Substitutions in a minibinder against a DUF302 domain-containing protein

The target was a DUF302 domain-containing protein from Vibrionaceae.

Target sequence: MTTKIKRFLIATAILMNTQATFSAEEKVEQLGLFTNVGSACPFTIDQVYNAVEGEFVRARVKPSDNLLFNLNISVSCIAITNQAGNKTGYAVSYDIRYGTKMEGETNVLIETPQYGSMLVGGDGAGSSLFFINAIKNSTSSALTDFLKMTME

Starting binder sequence: GIRKIEIDLSDFKRKDDDDDEDEYERFLELLKKLKKEFENEVGTEVKIYIDDDDPYIFIFEYEDDDDDEDILEIVKNVLSNIIDELN

Every structure and outcome described here was computed, and none was measured.

The first step, p.Lys76Ala, shortened a residue in the binder's second helix that rested against target Ile78. Relative to the starting design, it strengthened the predicted association and became the running best. Ala76 still touched Ile78, suggesting that this nonpolar spot had no need for a long, charged side chain. Alanine's preference for helices may also have helped.

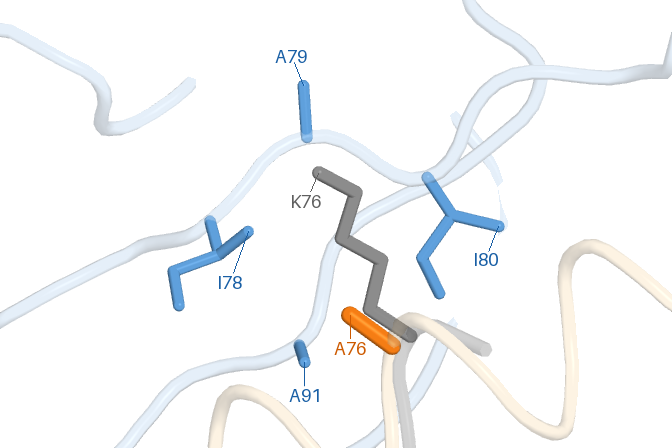
Binder p.Lys76Ala, with the old side chain in gray, the new in orange, and target Ile78, Ala79, Ile80 and Ala91 in blue. Here and below, any dashes link polar atoms that lie close in one sampled model; the description keeps to bonds found in a majority of the models.

Farther along that helix, p.Asp84Lys reversed the charge of a residue that grazed target Asn82 and Gln83. It was predicted to weaken binding and was dropped. Lys84 lay against Gln83, so closer contact alone was evidently no advantage, but the contacts did not explain the loss.

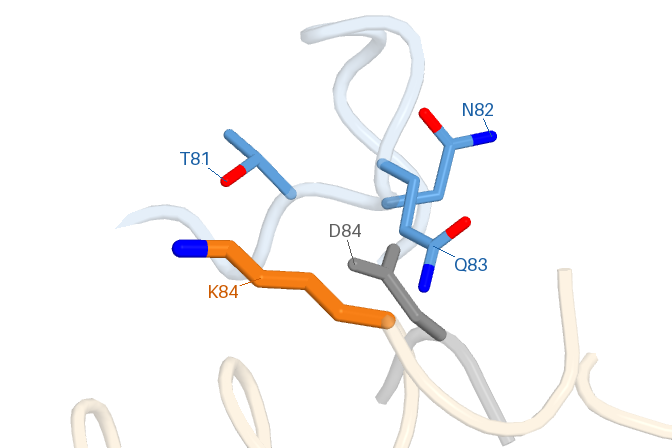
Binder p.Asp84Lys near target Thr81, Asn82 and Gln83, with the old binder superimposed on the new pose.

Next, p.Ile83Leu reshaped a helix residue that touched target Asn82. When it was modeled, the complex was essentially unaffected, and Ile83 stayed. The leucine met target Ile80 instead, perhaps exchanging one contact for another of similar worth.

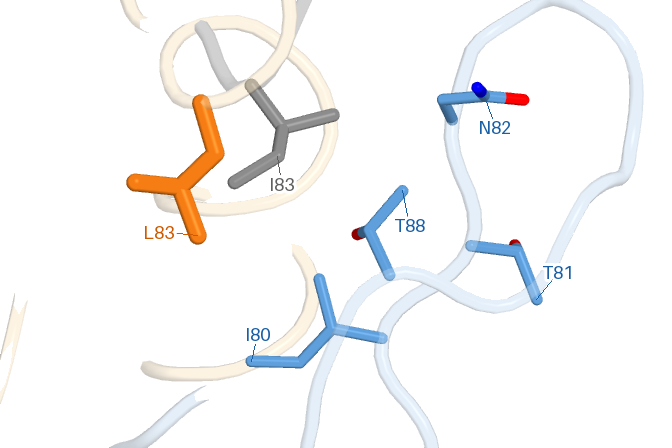
Binder p.Ile83Leu with target Ile80, Thr81, Asn82 and Thr88.

The following step was p.Ile5Phe/p.Ala76Tyr/p.Asp84Asn. Ile5, in the binder's first strand, lay against target Met118, while Ala76 touched target Ile78 and Asp84 skimmed target Asn82 and Gln83. Relative to the running best, the set weakened the predicted association and was discarded. Phe5 kept Met118, Asn84 made only faint contacts, and Tyr76 spanned target Ile78 and Ile80. However, binder Leu79 lost Ile80, and binder Ser80 lost its hydrogen bond to the backbone of target Thr81. The tyrosine may have crowded its neighbors, although its effect was not isolated.

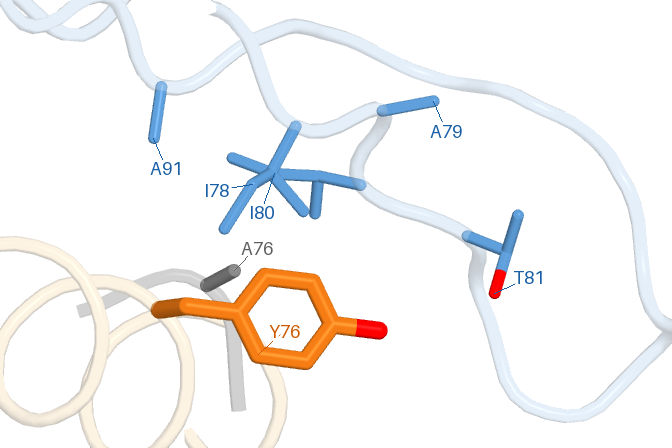
Binder p.Ala76Tyr with target Ile78, Ala79, Ile80, Thr81 and Ala91.

In the loop after the binder's first strand, p.Asp11Glu lengthened a residue that touched target Gly122 and hydrogen-bonded to target Ser127 and the Gly124 backbone. It was predicted to leave binding about the same and was not kept. Glu11 bonded to the backbone of target Asp123, Gly124, Gly126 and Ser127, but repulsion from the nearby negative charge of Asp123 may have offset the gain.

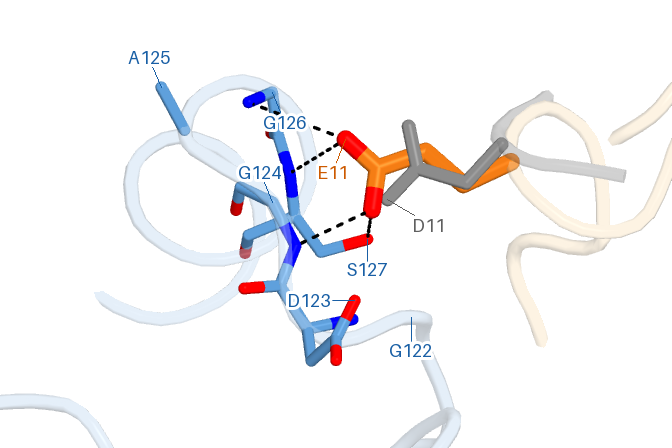
Binder p.Asp11Glu beside target residues Gly122 through Ser127.

Then came p.Phe12Val/p.Leu79Ser/p.Asp84Leu. Loop residue Phe12 contacted target Thr88 and Gly122, Leu79 bridged target Ile80 and Val120, and Asp84 brushed target Asn82 and Gln83. The modeled complex was destabilized, and the running best stood. Leu84 met Asn82, but Val12 hardly reached Gly122, Ser79 kept only Val120, and the hydrogen bond to target Thr81 disappeared. Reduced nonpolar packing was a plausible cause, though no single substitution could be blamed.

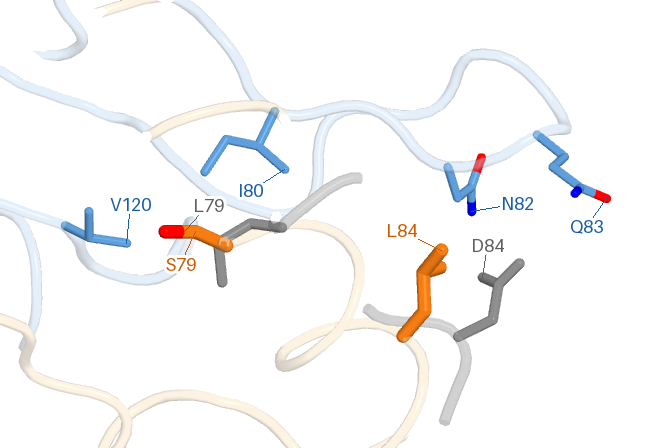
Binder p.Leu79Ser/p.Asp84Leu with target Ile80, Asn82, Gln83 and Val120.

The substitution p.Ser80Ala removed the hydroxyl from the helix residue that bonded to the backbone of target Thr81. It did not appreciably alter the predicted association and was set aside. Ala80 only grazed target Ile80 and Thr81, so the bond was probably worth little, or alanine's helix preference made up for it.

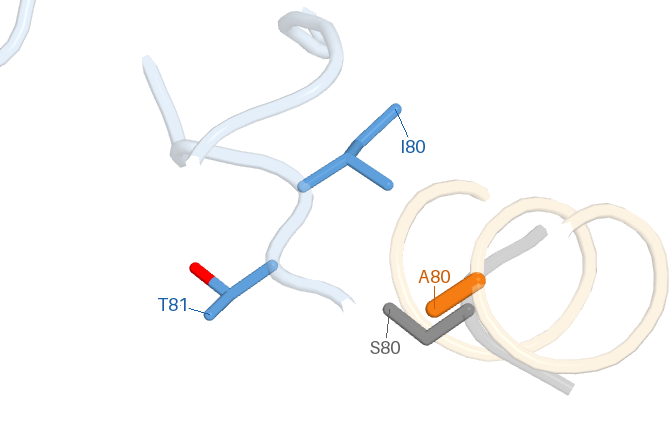
Binder p.Ser80Ala with target Ile80 and Thr81.

The next step combined p.Asp11Glu/p.Leu79Thr/p.Ser80Gly. On the target, Asp11 bonded to Gly124 and Ser127, Leu79 touched Ile80 and Val120, and Ser80 bonded to Thr81. The combination was predicted to strengthen binding, and all three were carried forward. Glu11 kept the Gly124 bond, Thr79 touched only Val120, and Gly80 made little contact. Elsewhere, binder Asp8, Tyr62 and Ala76 gained contacts with target Ser127, Met118 and Ile80, respectively, while other contacts lapsed. The binder may have settled differently, but the contacts gave no clear explanation.

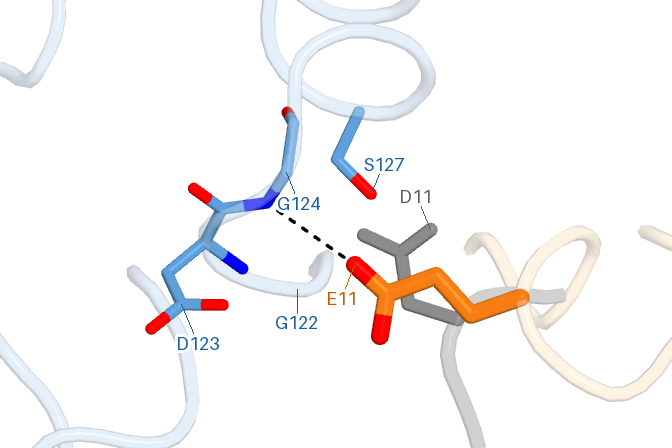
Binder p.Asp11Glu with target Gly122, Asp123, Gly124 and Ser127.

Both strand and helix changed in p.Asp8Glu/p.Val75Glu/p.Asn81Ser. Asp8 paired its backbone with target Val120, bonded to target Ser127 and touched target Phe130. Val75 lightly contacted Val120, and Asn81 skimmed target Asn82 and Gln83. When modeled, the complex was greatly destabilized, and the set was rejected. No reliable binding arrangement emerged, so new contacts could not be read. One possible cause was the cost of burying the charge of Glu75 against a nonpolar surface.

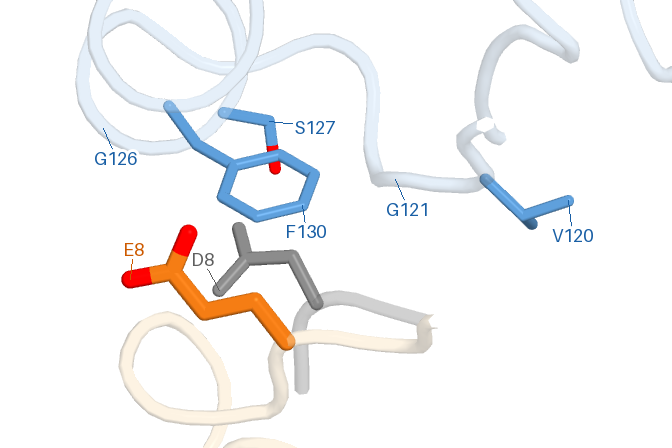
Binder p.Asp8Glu, superimposed on the earlier design's pose, with target Val120, Gly121, Gly126, Ser127 and Phe130.

With p.Thr79Phe, an aromatic ring replaced a small helix side chain that touched target Val120. Relative to the running best, it strengthened the predicted association and was adopted. Phe79 reached both target Ile80 and Val120, and binder Glu11 gained bonds to the backbone of target Gly126 and Ser127. The ring probably covered this nonpolar patch more fully than threonine could.

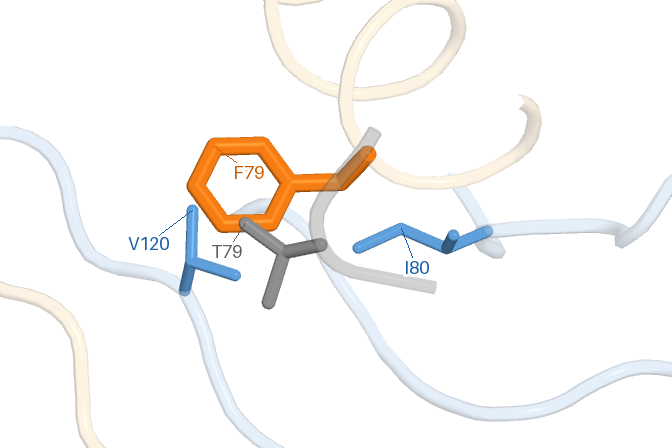
Binder p.Thr79Phe with target Ile80 and Val120.

Next was p.Glu6Tyr/p.Glu73Leu/p.Ile83Leu. Strand residue Glu6 paired its backbone with target Met118 and Val120 and lay against target Leu119. In the helix, Glu73 and Ile83 grazed target Ile78 and Thr88, respectively. Predicted binding was about unchanged, and none was kept. Tyr6 preserved the pairing and added target Ser117, Leu73 settled on Ile78, and Leu83 met target Ile80. These added contacts apparently brought little net benefit.

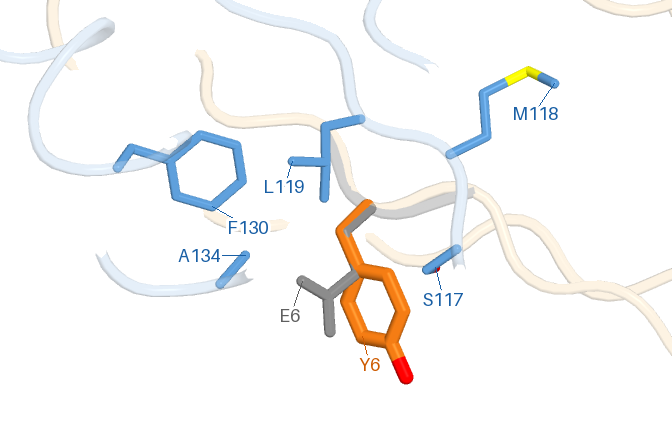
Binder p.Glu6Tyr with target Ser117, Met118, Leu119, Phe130 and Ala134.

The substitution p.Glu73Asp shortened the acidic helix residue that skimmed target Ile78. The modeled complex was essentially unaffected, so Glu73 remained. Asp73 touched Ile78 more closely, but a carboxylate presumably gained little from a hydrocarbon neighbor.

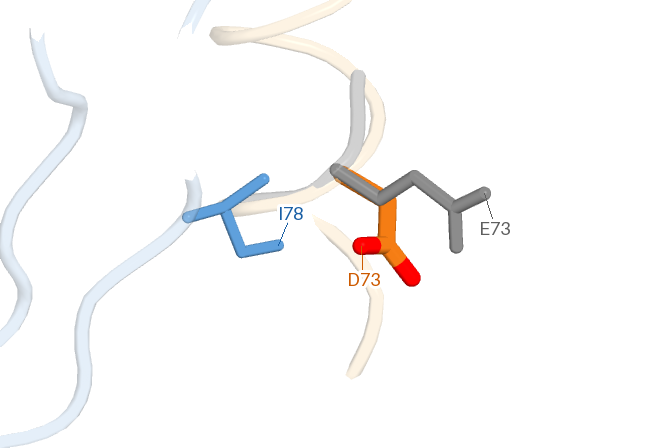
Binder p.Glu73Asp with target Ile78.

Beside it, p.Leu72Ile changed a residue nestled among target Ser76, Cys77, Ile78, Ala91, Val92, Ser93 and Met118. It left the predicted association much as it was, and Leu72 stayed. Isoleucine kept all those partners except Ser76, suggesting that the site accepted either branched shape.

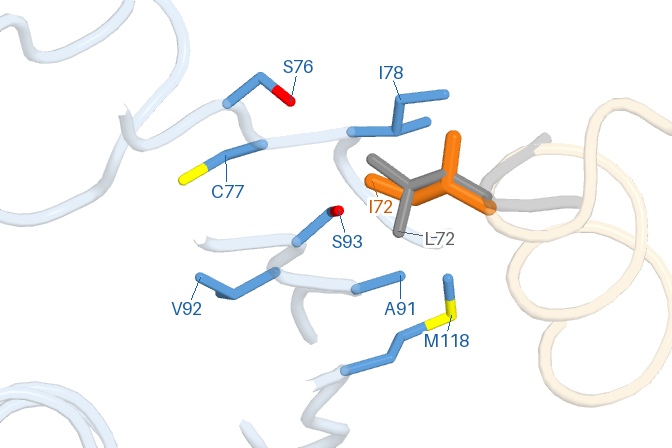
Binder p.Leu72Ile with target Ser76, Cys77, Ile78, Ala91, Val92, Ser93 and Met118.

The step p.Glu6Pro/p.Ile71Glu altered the strand residue paired with target Met118 and Val120, along with a helix residue resting on Met118. It was predicted to weaken binding severely and was discarded. Pro6 kept the backbone bond to Val120 but lost the one to Met118, consistent with proline's lack of an amide hydrogen. Glu71 still touched Met118, placing a charge against a nonpolar side chain. Either change, or both, could have been responsible.

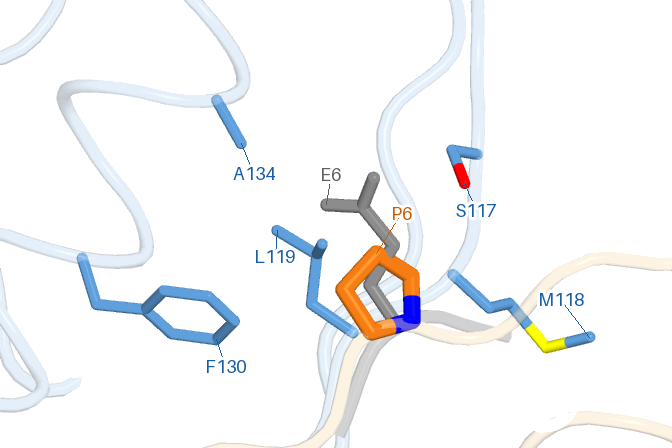
Binder p.Glu6Pro with target Ser117, Met118, Leu119, Phe130 and Ala134.

In the same strand, p.Ile7Val trimmed a side chain lying on target Val120. When it was modeled, the complex was about as stable as before, and Ile7 was retained. Valine still reached Val120, so the extra carbon seemed dispensable.

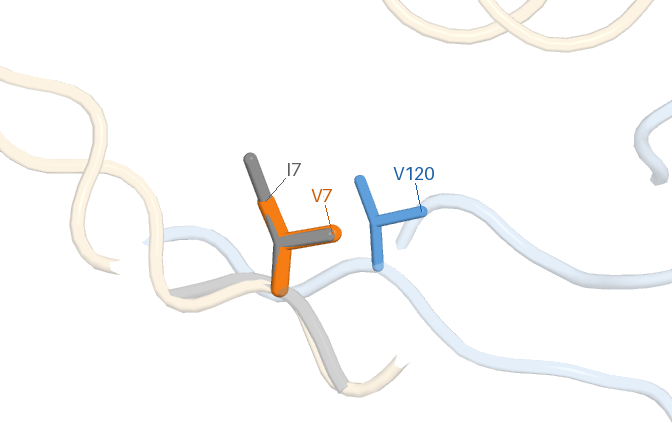
Binder p.Ile7Val with target Val120.

The reversion p.Glu11Asp shortened the loop residue that now bonded to the backbone of target Asp123, Gly124, Gly126 and Ser127. Relative to the running best, it made no clear difference to the predicted association, and Glu11 stayed. Asp11 kept bonds to Gly124 and Ser127 and no longer sat close to the charge of Asp123, again suggesting a balance between hydrogen bonding and repulsion.

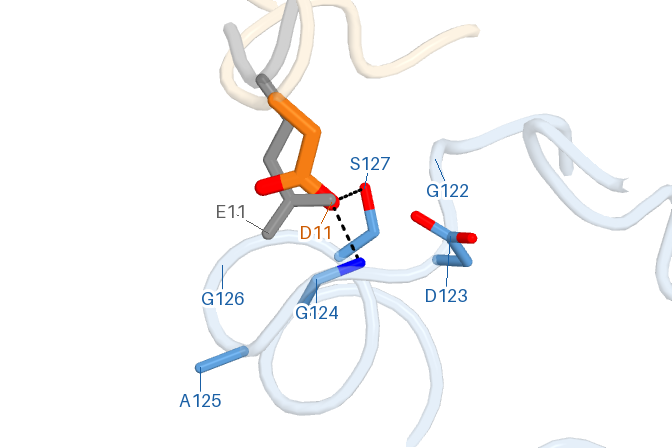
Binder p.Glu11Asp beside target residues Gly122 through Ser127.

Two helix residues grew in p.Val75Leu/p.Ile83Phe. Val75 had scarcely reached target Ala91 and Val120, and Ile83 had only brushed target Thr88. The pair was predicted to strengthen binding and was kept. Leu75 fitted against target Ala91, Met118 and Val120, Phe83 lay on target Ile80 and Thr88, and binder Asp68 gained a hydrogen bond to target Ser93. The larger side chains probably filled loosely packed space, though their separate contributions were unknown.

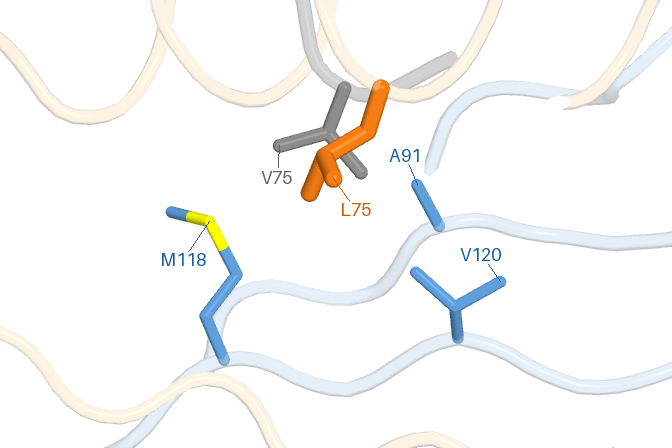
Binder p.Val75Leu with target Ala91, Met118 and Val120.

That design was the best overall. It differed from the start by p.Asp11Glu/p.Val75Leu/p.Lys76Ala/p.Leu79Phe/p.Ser80Gly/p.Ile83Phe and was predicted to bind far better, with a confidently modeled interface.

Final binder sequence: GIRKIEIDLSEFKRKDDDDDEDEYERFLELLKKLKKEFENEVGTEVKIYIDDDDPYIFIFEYEDDDDDEDILEILANVFGNIFDELN

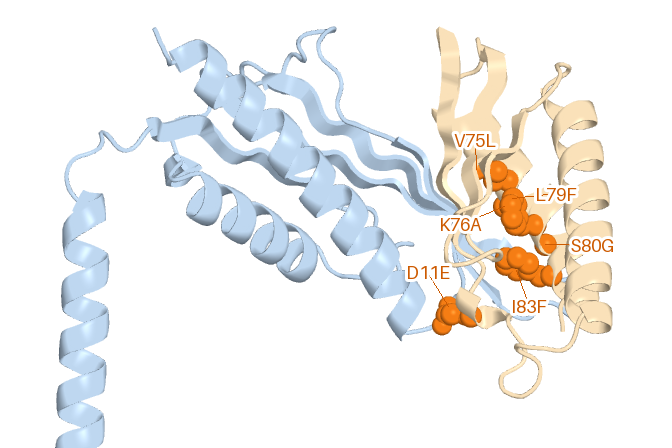
The final complex, with the target in pale blue, the binder in pale orange and the side chains changed from the start as orange spheres.

Against this target, the predictions favored a binder strand, Lys4 through Asp8, whose backbone paired with target Ser117, Met118 and Val120, with nonpolar side chains at binder positions 5 and 7. At binder position 11, either aspartate or glutamate served to hydrogen-bond with target Gly124 and Ser127.

They also favored a helix that covered target Ile78, Ile80, Ala91, Met118 and Val120 with nonpolar side chains of fitting size. On the binder, that meant leucine or isoleucine at 72, a small alanine at 76, phenylalanine at 79, and leucine at 75 together with phenylalanine at 83. Position 80 did not need its hydrogen bond. The predictions argued against lysine at 76 or 84. Less certainly, because these appeared only in combinations, they disfavored proline in the pairing strand, negative charge at 71 or 75, a bulky ring at 76, and shrinking positions 12 and 79 together.